# Tuning a helical minibinder against integration host factor subunit beta

The target is integration host factor subunit beta from Ignavibacteriota, a member of a family of bacterial DNA-bending proteins. The site spans the end of one helix, a loop leading into a strand, and a second helix near the C-terminus.

Target sequence: MRISSEPSYVKKNVCETSNSKSIYRDQQRETDATDDTESVAQRFDVLQLCSLMTKSDVIDRVAEGTGLTKLETEAVINGFLKTIVDALAESDSIELRGFGTFRVKERAPRTGRNPKTGKIVEIDVQYVPHFKMSREVRKHIDEMIKTLNKE

Starting binder, 87 residues: GITYEDIVEMAERILERVYAMPDVISPAERAFFERLFERLKEAAKNGDREGIERNLEWMLFLLAMDKDFAPLYKELLEVFKKFRKIQ

In silico complex, binder last:
């Protein structure tokens, strides 16, 4: 079988993972594979339909955009992620001005009920990481979505 | 109509104003903008529409993160919209 000139990552615009394709792909059948594919790819609903960027995809885009090697880029990204994790584990907040803030929220101990058995369970204190994106970046995302969808 | 070279020229004028704000832009940020602009020029020279788009989007994001750049962000957004209408 002749392999096309495209690399193995060519399926970036369509996710064929274990998602329920019958639910999401039914929206596309009425169009006979016309421009509907492009419209779906430009909507954020595509993220819910399996268009997924992986860590490797992020590394590739950052390396391409910055001019760093892939090796250097991965090291920096891992260092960034580790720094966030370490700070949150120490209950520090991380403010990235212009982008957003990472913090840990505490959920008090409580009791609940197993919905399948009805039995009472004790739920210990939980520390939940949280990120709040800045207003400026949220507005930028909204504007870009609108701009790209208008064509 | 508007050409890719027109887009580059408009972006250049906006970036010149970014560089005129030394209290807002660090040397590292300036170097990154300069890199993006050189890549924008190369993409335009080669007719690489996706390259133009990616570099403009990088610039838009960097301007969006700092309120001091709000007027320049708005101008670059209009340049981006004009670029999107080419072809």
């Amino acid at each position: 079988m002749r392999i096309s000139s495209e690399p193995s990552y060519v399926k970036k615009n369509v996710c064929e993972t274990s998602n329920s394709k019958s639910i999401y792909r039914d929206q596309q059948r009425e169009t006979d594979a016309t421009d509907d594919t492009e419209s779906v790819a430009q909507r954020f609903d595509v993220l819910q339909l399996c268009s997924l960027m992986t860590k490797s995809d992020v590394i590739d885009r950052v390396a391409e955009g910055t001019g760093l090697t892939k090796l250097e880029t991965e090291a920096v990204i891992n260092g960034f992620l580790k720094t966030i994790v370490d700070a949150l584990a120490e209950s520090d907040s991380i403010e990235l001005r212009g982008f957003g803030t990472f913090r840990v929220k505490e959920r008090a101990p409580r009791t609940g009920r197993n919905p399948k058995t009805g039995k009472i369970v004790e739920i210990d204190v939980q520390y939940v990481p949280h990120f709040k994106m800045s207003r400026e970046v949220r507005k930028h995302i909204d504007e870009m979505i609108k701009t790209l969808n208008k064509e | 109509g508007i050409t890719y070279e027109d887009i580059v020229e408009m972006a250049e004028r906006i970036l010149e104003r970014v560089y005129a704000m030394p209290d807002v832009i660090s040397p590292a940020e300036r170097a990154f903008f300069e890199r993006l602009f050189e890549r924008l020029k190369e993409a335009a020279k080669n007719g690489d529409r996706e390259g133009i788009e990616r570099n403009l989007e990088w610039m838009l994001f960097l301007l969006a993160m700092d309120k001091d750049f709000a007027p320049l962000y708005k101008e670059l957004l209009e340049v981006f919209k004009k670029f999107r209408k080419i072809q």

The binder's helices 2 and 3 meet target Glu64, Gly65 and Thr66. Helix 3 also reaches target Gly98 and Phe99, and joins helix 4 along the target helix running from Glu136 to Leu148.

All structures here are computed, so every effect on binding is a prediction, not a measurement. Each trial mutates the best binder so far, the parent sequence. Mutated residues are always the binder's, and the partners they touch are the target's.

## Trial 1: phenylalanine 32 to leucine, leucine 60 to glutamate

Binder Phe32, on helix 2, rests against target Thr66, and Leu60, on helix 3, against Met144. Here the mutations sharply lower predicted binding. No reliable placement emerges, so there are no new contacts to read. A carboxylate facing methionine is a plausible culprit, though either mutation could contribute.

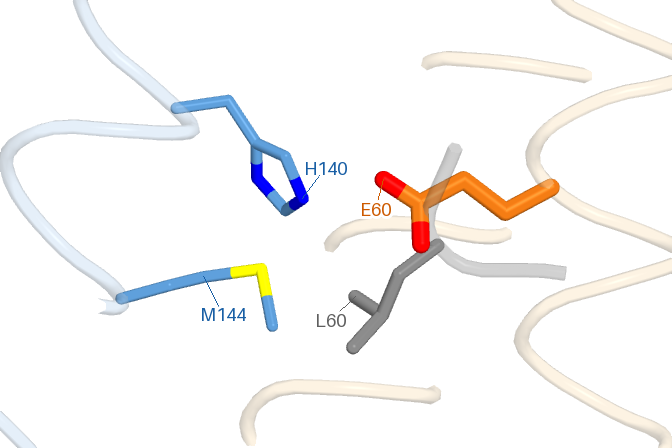
Leucine 60 to glutamate near His140 and Met144, with the old side chain gray, the new one orange and target residues blue. The close-ups each come from a single predicted structure, whose polar contacts are dashed; a bond that most other predictions lack is treated as absent in the text.

## Trial 2: arginine 54 to phenylalanine, asparagine 55 to tyrosine

On helix 3, binder Arg54 forms a salt bridge with target Glu64, while Asn55 has no lasting partner. It seems from the model that this variant binds more strongly than the parent sequence, and both mutations carry forward.

Phe54 lies against Tyr9, Arg61, Glu64 and Gly65. Tyr55 also touches Tyr9 and hydrogen-bonds to Glu64. The added ring packing probably outweighs losing the salt bridge and binder Arg39's hydrogen bond to the Glu64 backbone.

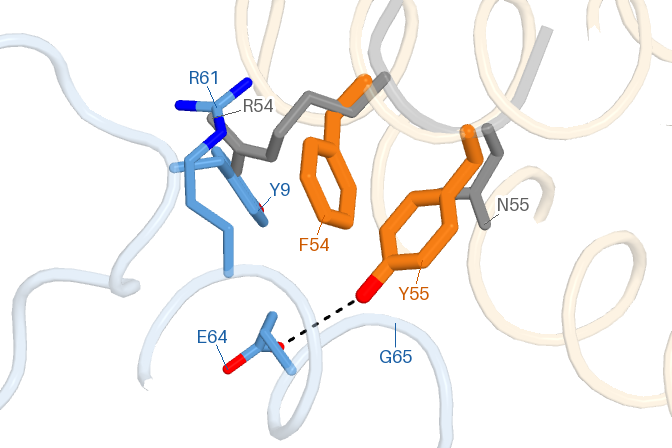
Arginine 54 to phenylalanine and asparagine 55 to tyrosine, with target Tyr9, Arg61, Glu64 and Gly65.

## Trial 3: proline 22 to lysine, phenylalanine 32 to histidine, arginine 35 to tyrosine

Binder Pro22 sits in a loop without steady target contact. Phe32 touches Gly65 and Thr66, while Arg35, also on helix 2, leans on Thr66 and hydrogen-bonds to its backbone. The variant's predicted grip is tighter than before, and all three mutations join the parent sequence.

Lys22 finds no partner. His32 stays against Thr66 and hydrogen-bonds to the Gly65 backbone. Tyr35 covers Gly65 through Gly67 and hydrogen-bonds to the backbone of Glu64 and Gly67. Glycines leave the main chain accessible, which likely suits flat rings with polar groups, though no mutation can claim the gain alone.

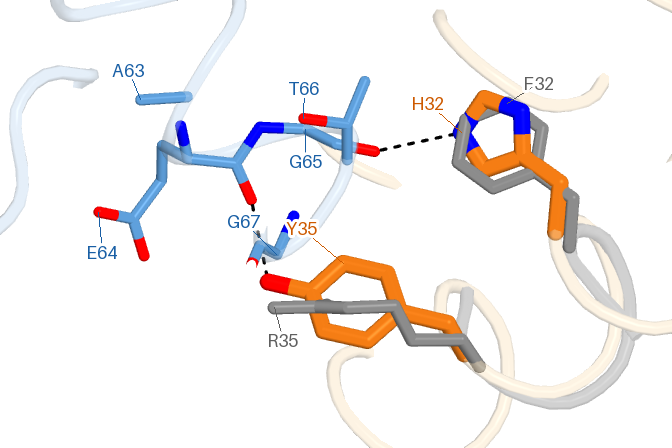
Arginine 35 to tyrosine and phenylalanine 32 to histidine, with target Ala63 through Gly67.

## Trial 4: leucine 36 to proline, glutamate 50 to histidine

Binder Leu36, on helix 2, grazes target Gly65, and Glu50, on helix 3, lies against Tyr9 and Val10. So, against the parent sequence, this variant is predicted to bind far more weakly.

His50 keeps both partners and adds a hydrogen bond to the Tyr9 backbone. However, Pro36 makes no steady contact, binder His32 lets go, and Tyr35 loses its bond to Glu64. Proline lacks the amide hydrogen a helix needs, so it may distort helix 2.

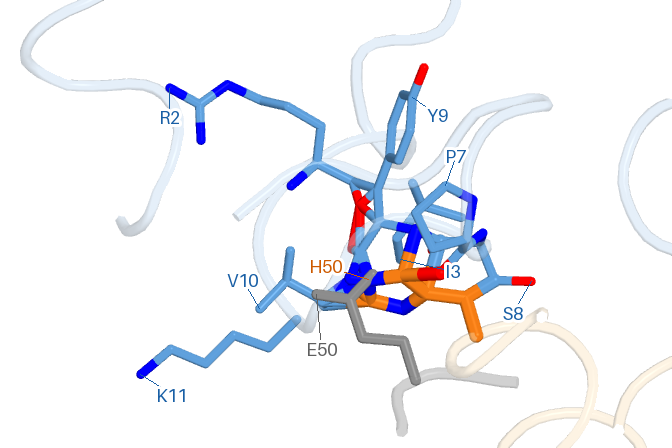
Glutamate 50 to histidine beside target Pro7 through Lys11.

## Trial 5: histidine 32 to tyrosine, phenylalanine 54 to histidine

Binder His32 holds target Gly65 and Thr66, and Phe54 fills the patch between Tyr9 and Glu64. Here the mutations greatly reduce predicted binding. Neither new ring keeps a steady contact, and binder Tyr35 partly detaches. Aromatic character alone seems insufficient: tyrosine may be too long at 32, or histidine too polar at 54.

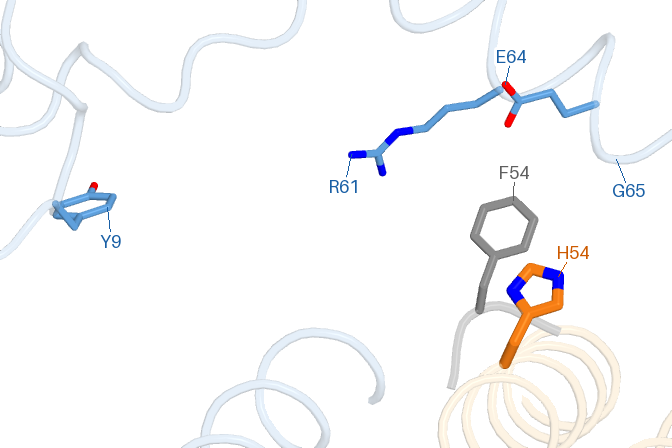
Phenylalanine 54 to histidine, with target Tyr9, Arg61, Glu64 and Gly65.

## Trial 6: alanine 64 to serine, lysine 67 to alanine, lysine 81 to glutamate

Binder Ala64, on helix 3, touches target His140. On helix 4, Lys67 and Lys81 form salt bridges with Glu136 and Glu143, respectively. It seems this variant binds less strongly than the parent sequence in the model.

Ser64 still touches His140, Ala67 has no partner, and Glu81 pairs with Lys150 instead. That new bridge probably cannot repay removing positive charge from beside the target's glutamates.

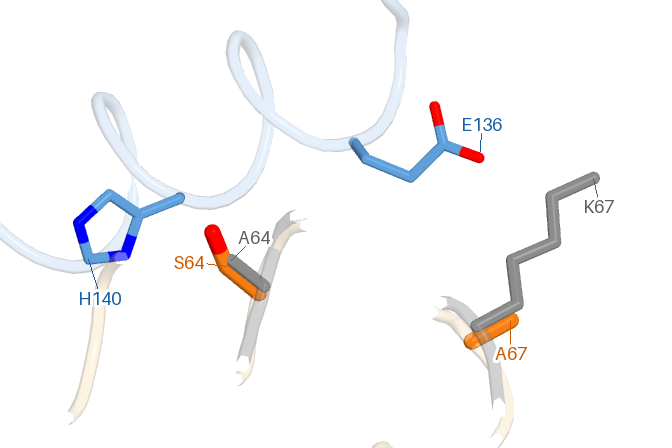
Alanine 64 to serine and lysine 67 to alanine, with target Glu136 and His140.

## Trial 7: glutamate 53 to leucine, lysine 81 to tyrosine

Binder Glu53, on helix 3, only brushes target Leu148, while Lys81 pairs with Glu143. The variant's predicted grip is about the same as before, and the parent sequence stays.

Leu53 finds no partner, but Tyr81 hydrogen-bonds to Glu143 and rests on Thr147. This may offset the lost salt bridge and the loosening of binder Glu57, Phe80 and Arg84 around Met144 and Leu148.

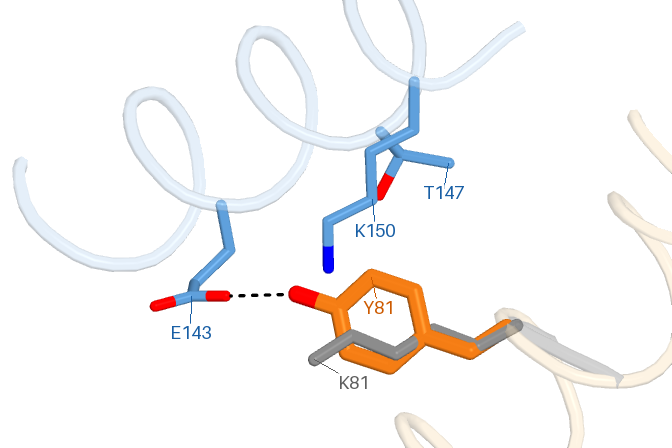
Lysine 81 to tyrosine, with target Glu143, Thr147 and Lys150.

## Trial 8: alanine 64 to aspartate, leucine 77 to valine

Binder Ala64 sits against target His140, and Leu77, on helix 4, against Glu143. So, compared with the parent sequence, the variant is expected to bind much more weakly.

Neither replacement holds a contact, and the binder shifts, losing even distant contacts with Tyr9. Aspartate may be hard to accommodate in alanine's small space, while valine is shorter than leucine and less comfortable in a helix.

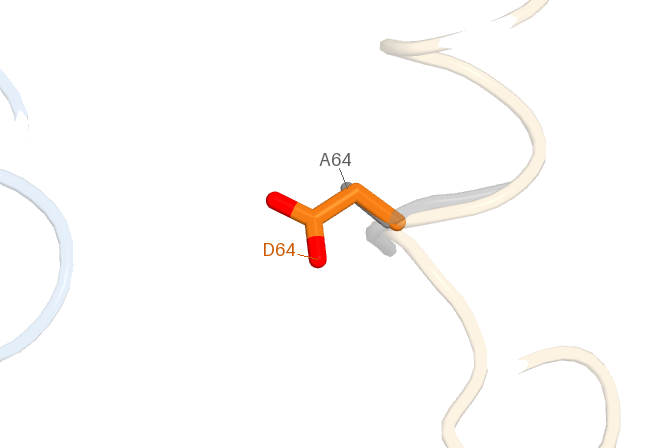
Alanine 64 to aspartate, with the old binder laid onto the new pose and no target residue close enough to draw.

## Trial 9: tyrosine 35 to tryptophan, glutamate 57 to aspartate, leucine 77 to methionine

Binder Tyr35 packs and hydrogen-bonds along target Glu64 through Gly67. Glu57, on helix 3, touches Met144, and Leu77 touches Glu143. Here the mutations lower predicted binding.

Trp35 covers the same stretch without the hydrogen bonds. Met77 adds contact with Met144, but Asp57 hardly reaches that residue and binder Leu60 slips off it. Losing tyrosine's hydroxyl and shortening residue 57 are both plausible costs.

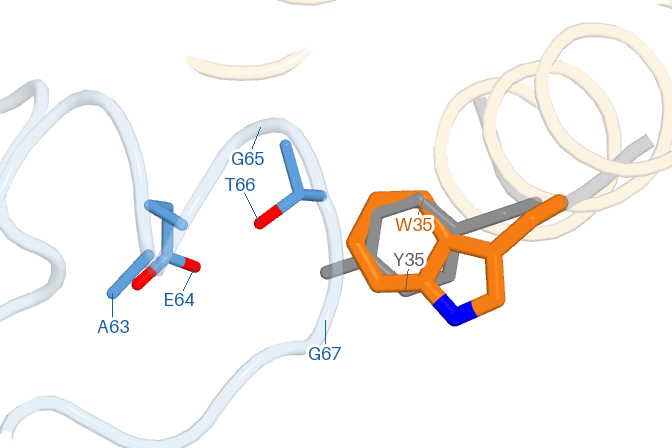
Tyrosine 35 to tryptophan, with target Ala63 through Gly67.

## Trial 10: tyrosine 35 to leucine, phenylalanine 54 to leucine

Binder Tyr35 and Phe54 both meet target Glu64 and Gly65, with Phe54 also reaching Tyr9 and Arg61. It seems this variant binds far less strongly than the parent sequence, by prediction.

Leu35 touches only Thr66 and Leu54 only Glu64, while binder Asp48 and Glu50 lose Tyr9. Branched side chains probably cannot cover this surface as the broad rings do.

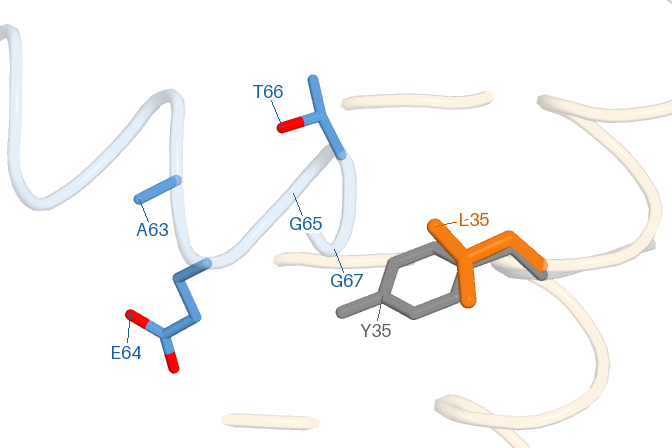
Tyrosine 35 to leucine, with target Ala63 through Gly67.

## Trial 11: glutamate 16 to asparagine, phenylalanine 33 to leucine

Neither binder Glu16, on helix 1, nor Phe33, on helix 2, has a steady target partner. The variant's modelled grip is essentially no tighter or looser than before. The replacements also stay clear of the target, which likely explains the tie, and neither is kept.

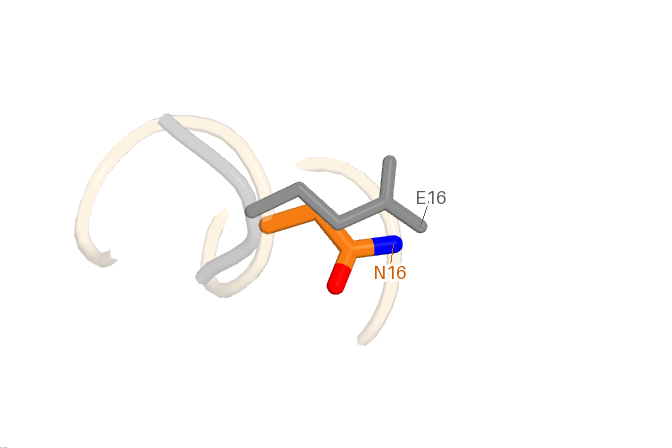
Glutamate 16 to asparagine, with no target residue near enough to draw.

## Trial 12: glutamate 57 to asparagine, leucine 60 to tyrosine, phenylalanine 80 to methionine

Binder Glu57, Leu60 and Phe80 surround target Met144, and Phe80, on helix 4, extends to Thr147 and Leu148. So, set against the parent sequence, the variant is predicted to bind more weakly.

Tyr60 keeps Met144, Asn57 only skims it, and Met80 retains just Leu148. Binder Lys81 gains Thr147, but contacts with Gly98 and Phe99 disappear. Thinner packing around Met144 is a likely cost.

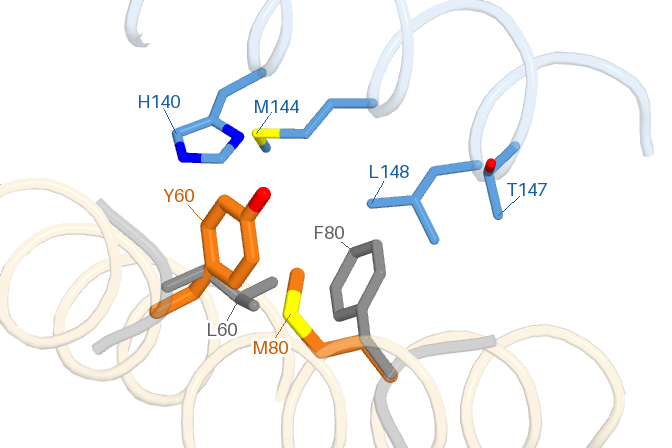
Phenylalanine 80 to methionine and leucine 60 to tyrosine, with target His140, Met144, Thr147 and Leu148.

## Trial 13: leucine 36 to phenylalanine, phenylalanine 61 to lysine, arginine 84 to phenylalanine

Binder Leu36 grazes target Gly65, and Phe61, on helix 3, meets Phe99. Arg84, on helix 4, rests on Leu148, hydrogen-bonds to its backbone and forms a salt bridge with Glu151. Here the mutations cut predicted binding steeply.

The model settles on no dependable arrangement. Crowding at 36, a charge beside Phe99 and the loss of arginine's polar bonds are all possible causes.

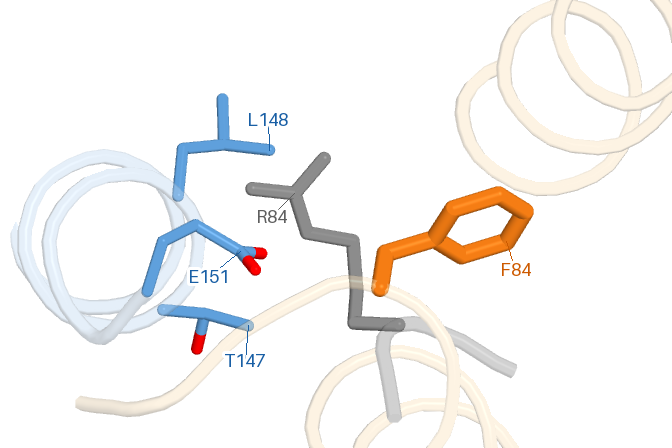
Arginine 84 to phenylalanine, laid onto the earlier design's pose, with target Thr147, Leu148 and Glu151.

## Trial 14: tyrosine 35 to glutamine, leucine 60 to threonine

Binder Tyr35 follows target Glu64 through Gly67, and Leu60 rests on Met144. It seems from the prediction that this variant binds less strongly than the parent sequence.

Gln35 scarcely touches its stretch, and Thr60 contacts His140 instead. Other binder residues pick up Phe99, Val137 and Thr147, apparently without compensating. Glutamine can hydrogen-bond, but may need a ring's packing to hold it in place.

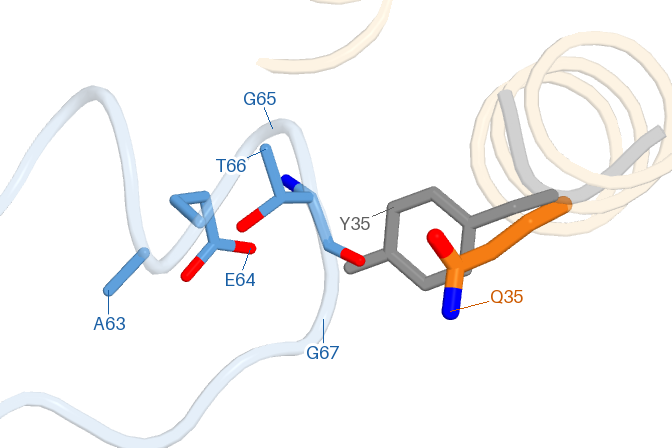
Tyrosine 35 to glutamine, with target Ala63 through Gly67.

## Trial 15: phenylalanine 61 to leucine, tyrosine 73 to lysine

Binder Phe61 touches target Phe99, while Tyr73, on helix 4, packs against and hydrogen-bonds to His140. The variant's predicted grip is tighter than before, and both mutations enter the parent sequence.

Lys73 preserves the His140 interactions and adds a salt bridge to Glu143, as binder Leu77 and Lys81 give up their hold on that glutamate. Leu61 only brushes His140, and binder Met65 takes over Phe99. Lysine's long, charged side chain plausibly suits the histidine and glutamate together, though the smaller residue at 61 may also help.

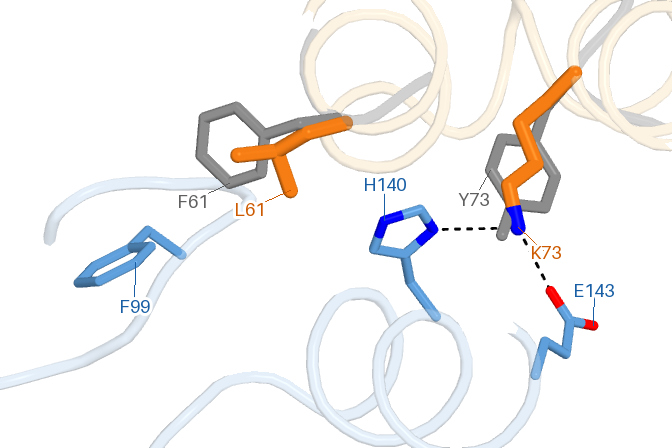
Tyrosine 73 to lysine and phenylalanine 61 to leucine, with target Phe99, His140 and Glu143.

## Trial 16: tyrosine 35 to tryptophan, lysine 81 to leucine

Binder Tyr35 retains its backbone hydrogen bonds, while Lys81 now only grazes target Thr147. So, beside the parent sequence, this variant is predicted to bind far more weakly.

Trp35 again packs without hydrogen bonding, Leu81 settles on Thr147, and binder Leu36 leaves Gly65. The repeat casts suspicion on tryptophan, although these contacts do not fully explain so large a drop.

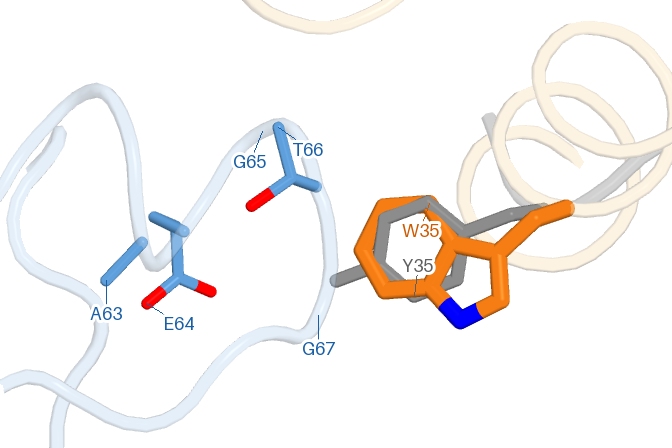
Tyrosine 35 to tryptophan beside target Ala63 through Gly67.

## Trial 17: tyrosine 35 to threonine, glutamate 50 to tyrosine

Binder Tyr35 spans target Glu64 through Gly67, and Glu50 touches Tyr9 and Val10. Here the mutations reduce expected binding.

Thr35 barely reaches Gly65, and Tyr50 keeps only Tyr9. Binder His32 and Asp48 also lose hydrogen bonds. Threonine's hydroxyl probably sits too close to its own backbone to replace tyrosine's.

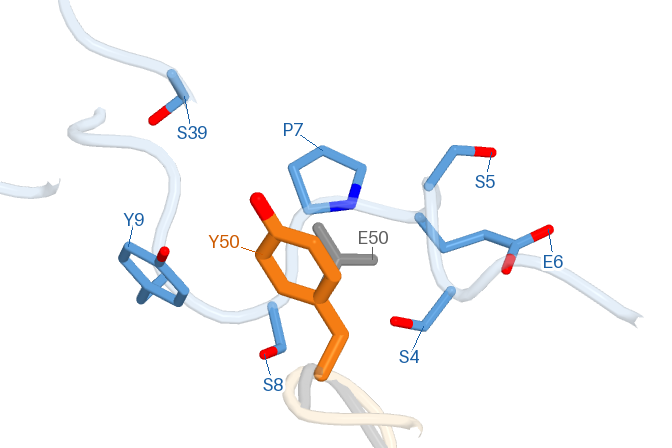
Glutamate 50 to tyrosine, with the old binder laid onto the new pose, beside target Ser4 through Tyr9 and Ser39.

## Trial 18: glutamate 50 to alanine, leucine 60 to lysine

Binder Glu50 lies on target Tyr9 and Val10, and Leu60 on Met144. It seems, computationally, that this variant binds much less strongly than the parent sequence.

Ala50 keeps only Tyr9, and Lys60 has no steady partner. Binder Trp58 gains Thr66, but other contacts with Tyr9, Gly65 and Gly98 fade. As with glutamate earlier, a charge at 60 probably suits this nonpolar spot poorly.

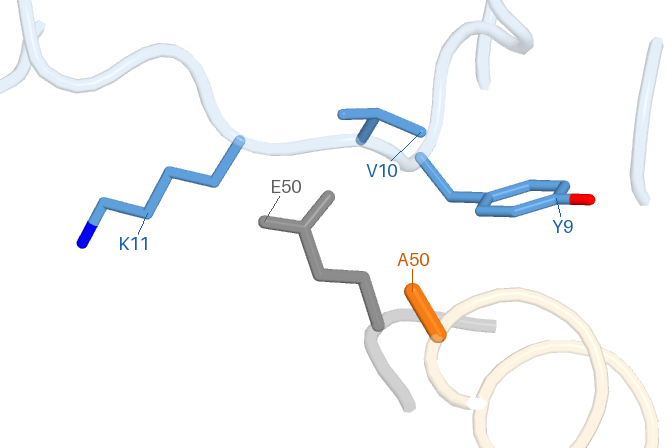
Glutamate 50 to alanine, with target Tyr9, Val10 and Lys11.

## Trial 19: glutamate 53 to serine, leucine 77 to phenylalanine

Binder Glu53 brushes target Leu148, and Leu77 lightly touches Glu143, Met144 and Thr147. The variant's predicted grip is much as before, so the parent sequence stays.

Ser53 makes no steady contact. Phe77 presses against Glu143 and Met144 while binder Leu60 loses Met144, so one contact may simply replace another.

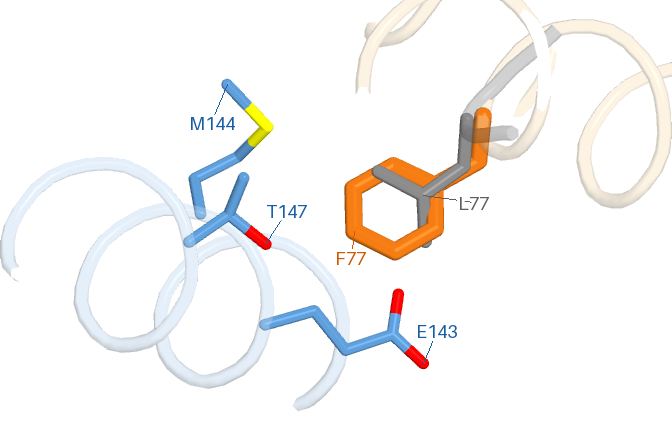
Leucine 77 to phenylalanine, with target Glu143, Met144 and Thr147.

## The resulting design

The best design comes from trial 15. It carries Lys22, His32, Tyr35, Phe54, Tyr55, Leu61 and Lys73, has a confidently modelled interface, and is predicted to bind far better than the starting binder.

Final sequence: GITYEDIVEMAERILERVYAMKDVISPAERAHFEYLFERLKEAAKNGDREGIEFYLEWMLLLLAMDKDFAPLKKELLEVFKKFRKIQ

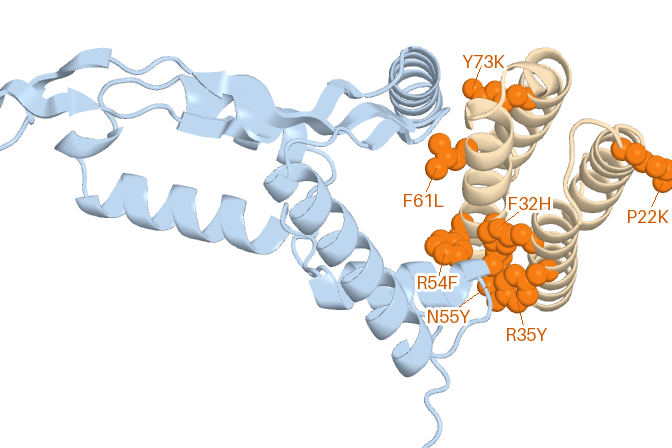
The final complex, with the target pale blue, the binder pale orange and side chains that differ from the start as orange spheres.

## What this target wants from a binder

Every trial combines mutations, so preferences at single positions remain inferences. Around target Glu64 through Gly67, the predictions favor flat rings that also hydrogen-bond to backbone: binder Tyr35 and His32, with Leu36 and Trp58 packing on Gly65. Every variant replacing Tyr35 fares worse. Around target Tyr9, they favor binder Phe54 and Tyr55, supported by Asp48 and Glu50.

Along the target's C-terminal helix, they favor packing against Met144 and Leu148 from binder Leu60 and Phe80, helped by Glu57, with a small Ala64 against His140. Positive side chains suit the edges: binder Lys67 for Glu136, Lys73 for His140 and Glu143, and Arg84 for the Leu148 backbone. Binder Met65 covers target Gly98 and Phe99, so position 61 need not be aromatic.

Binder positions 16, 33 and 53 appear tolerant. The predictions argue against charges at 60, lysine at 61, aspartate at 64, proline in helix 2, shorter side chains at 57, and giving up the rings at 35 and 54.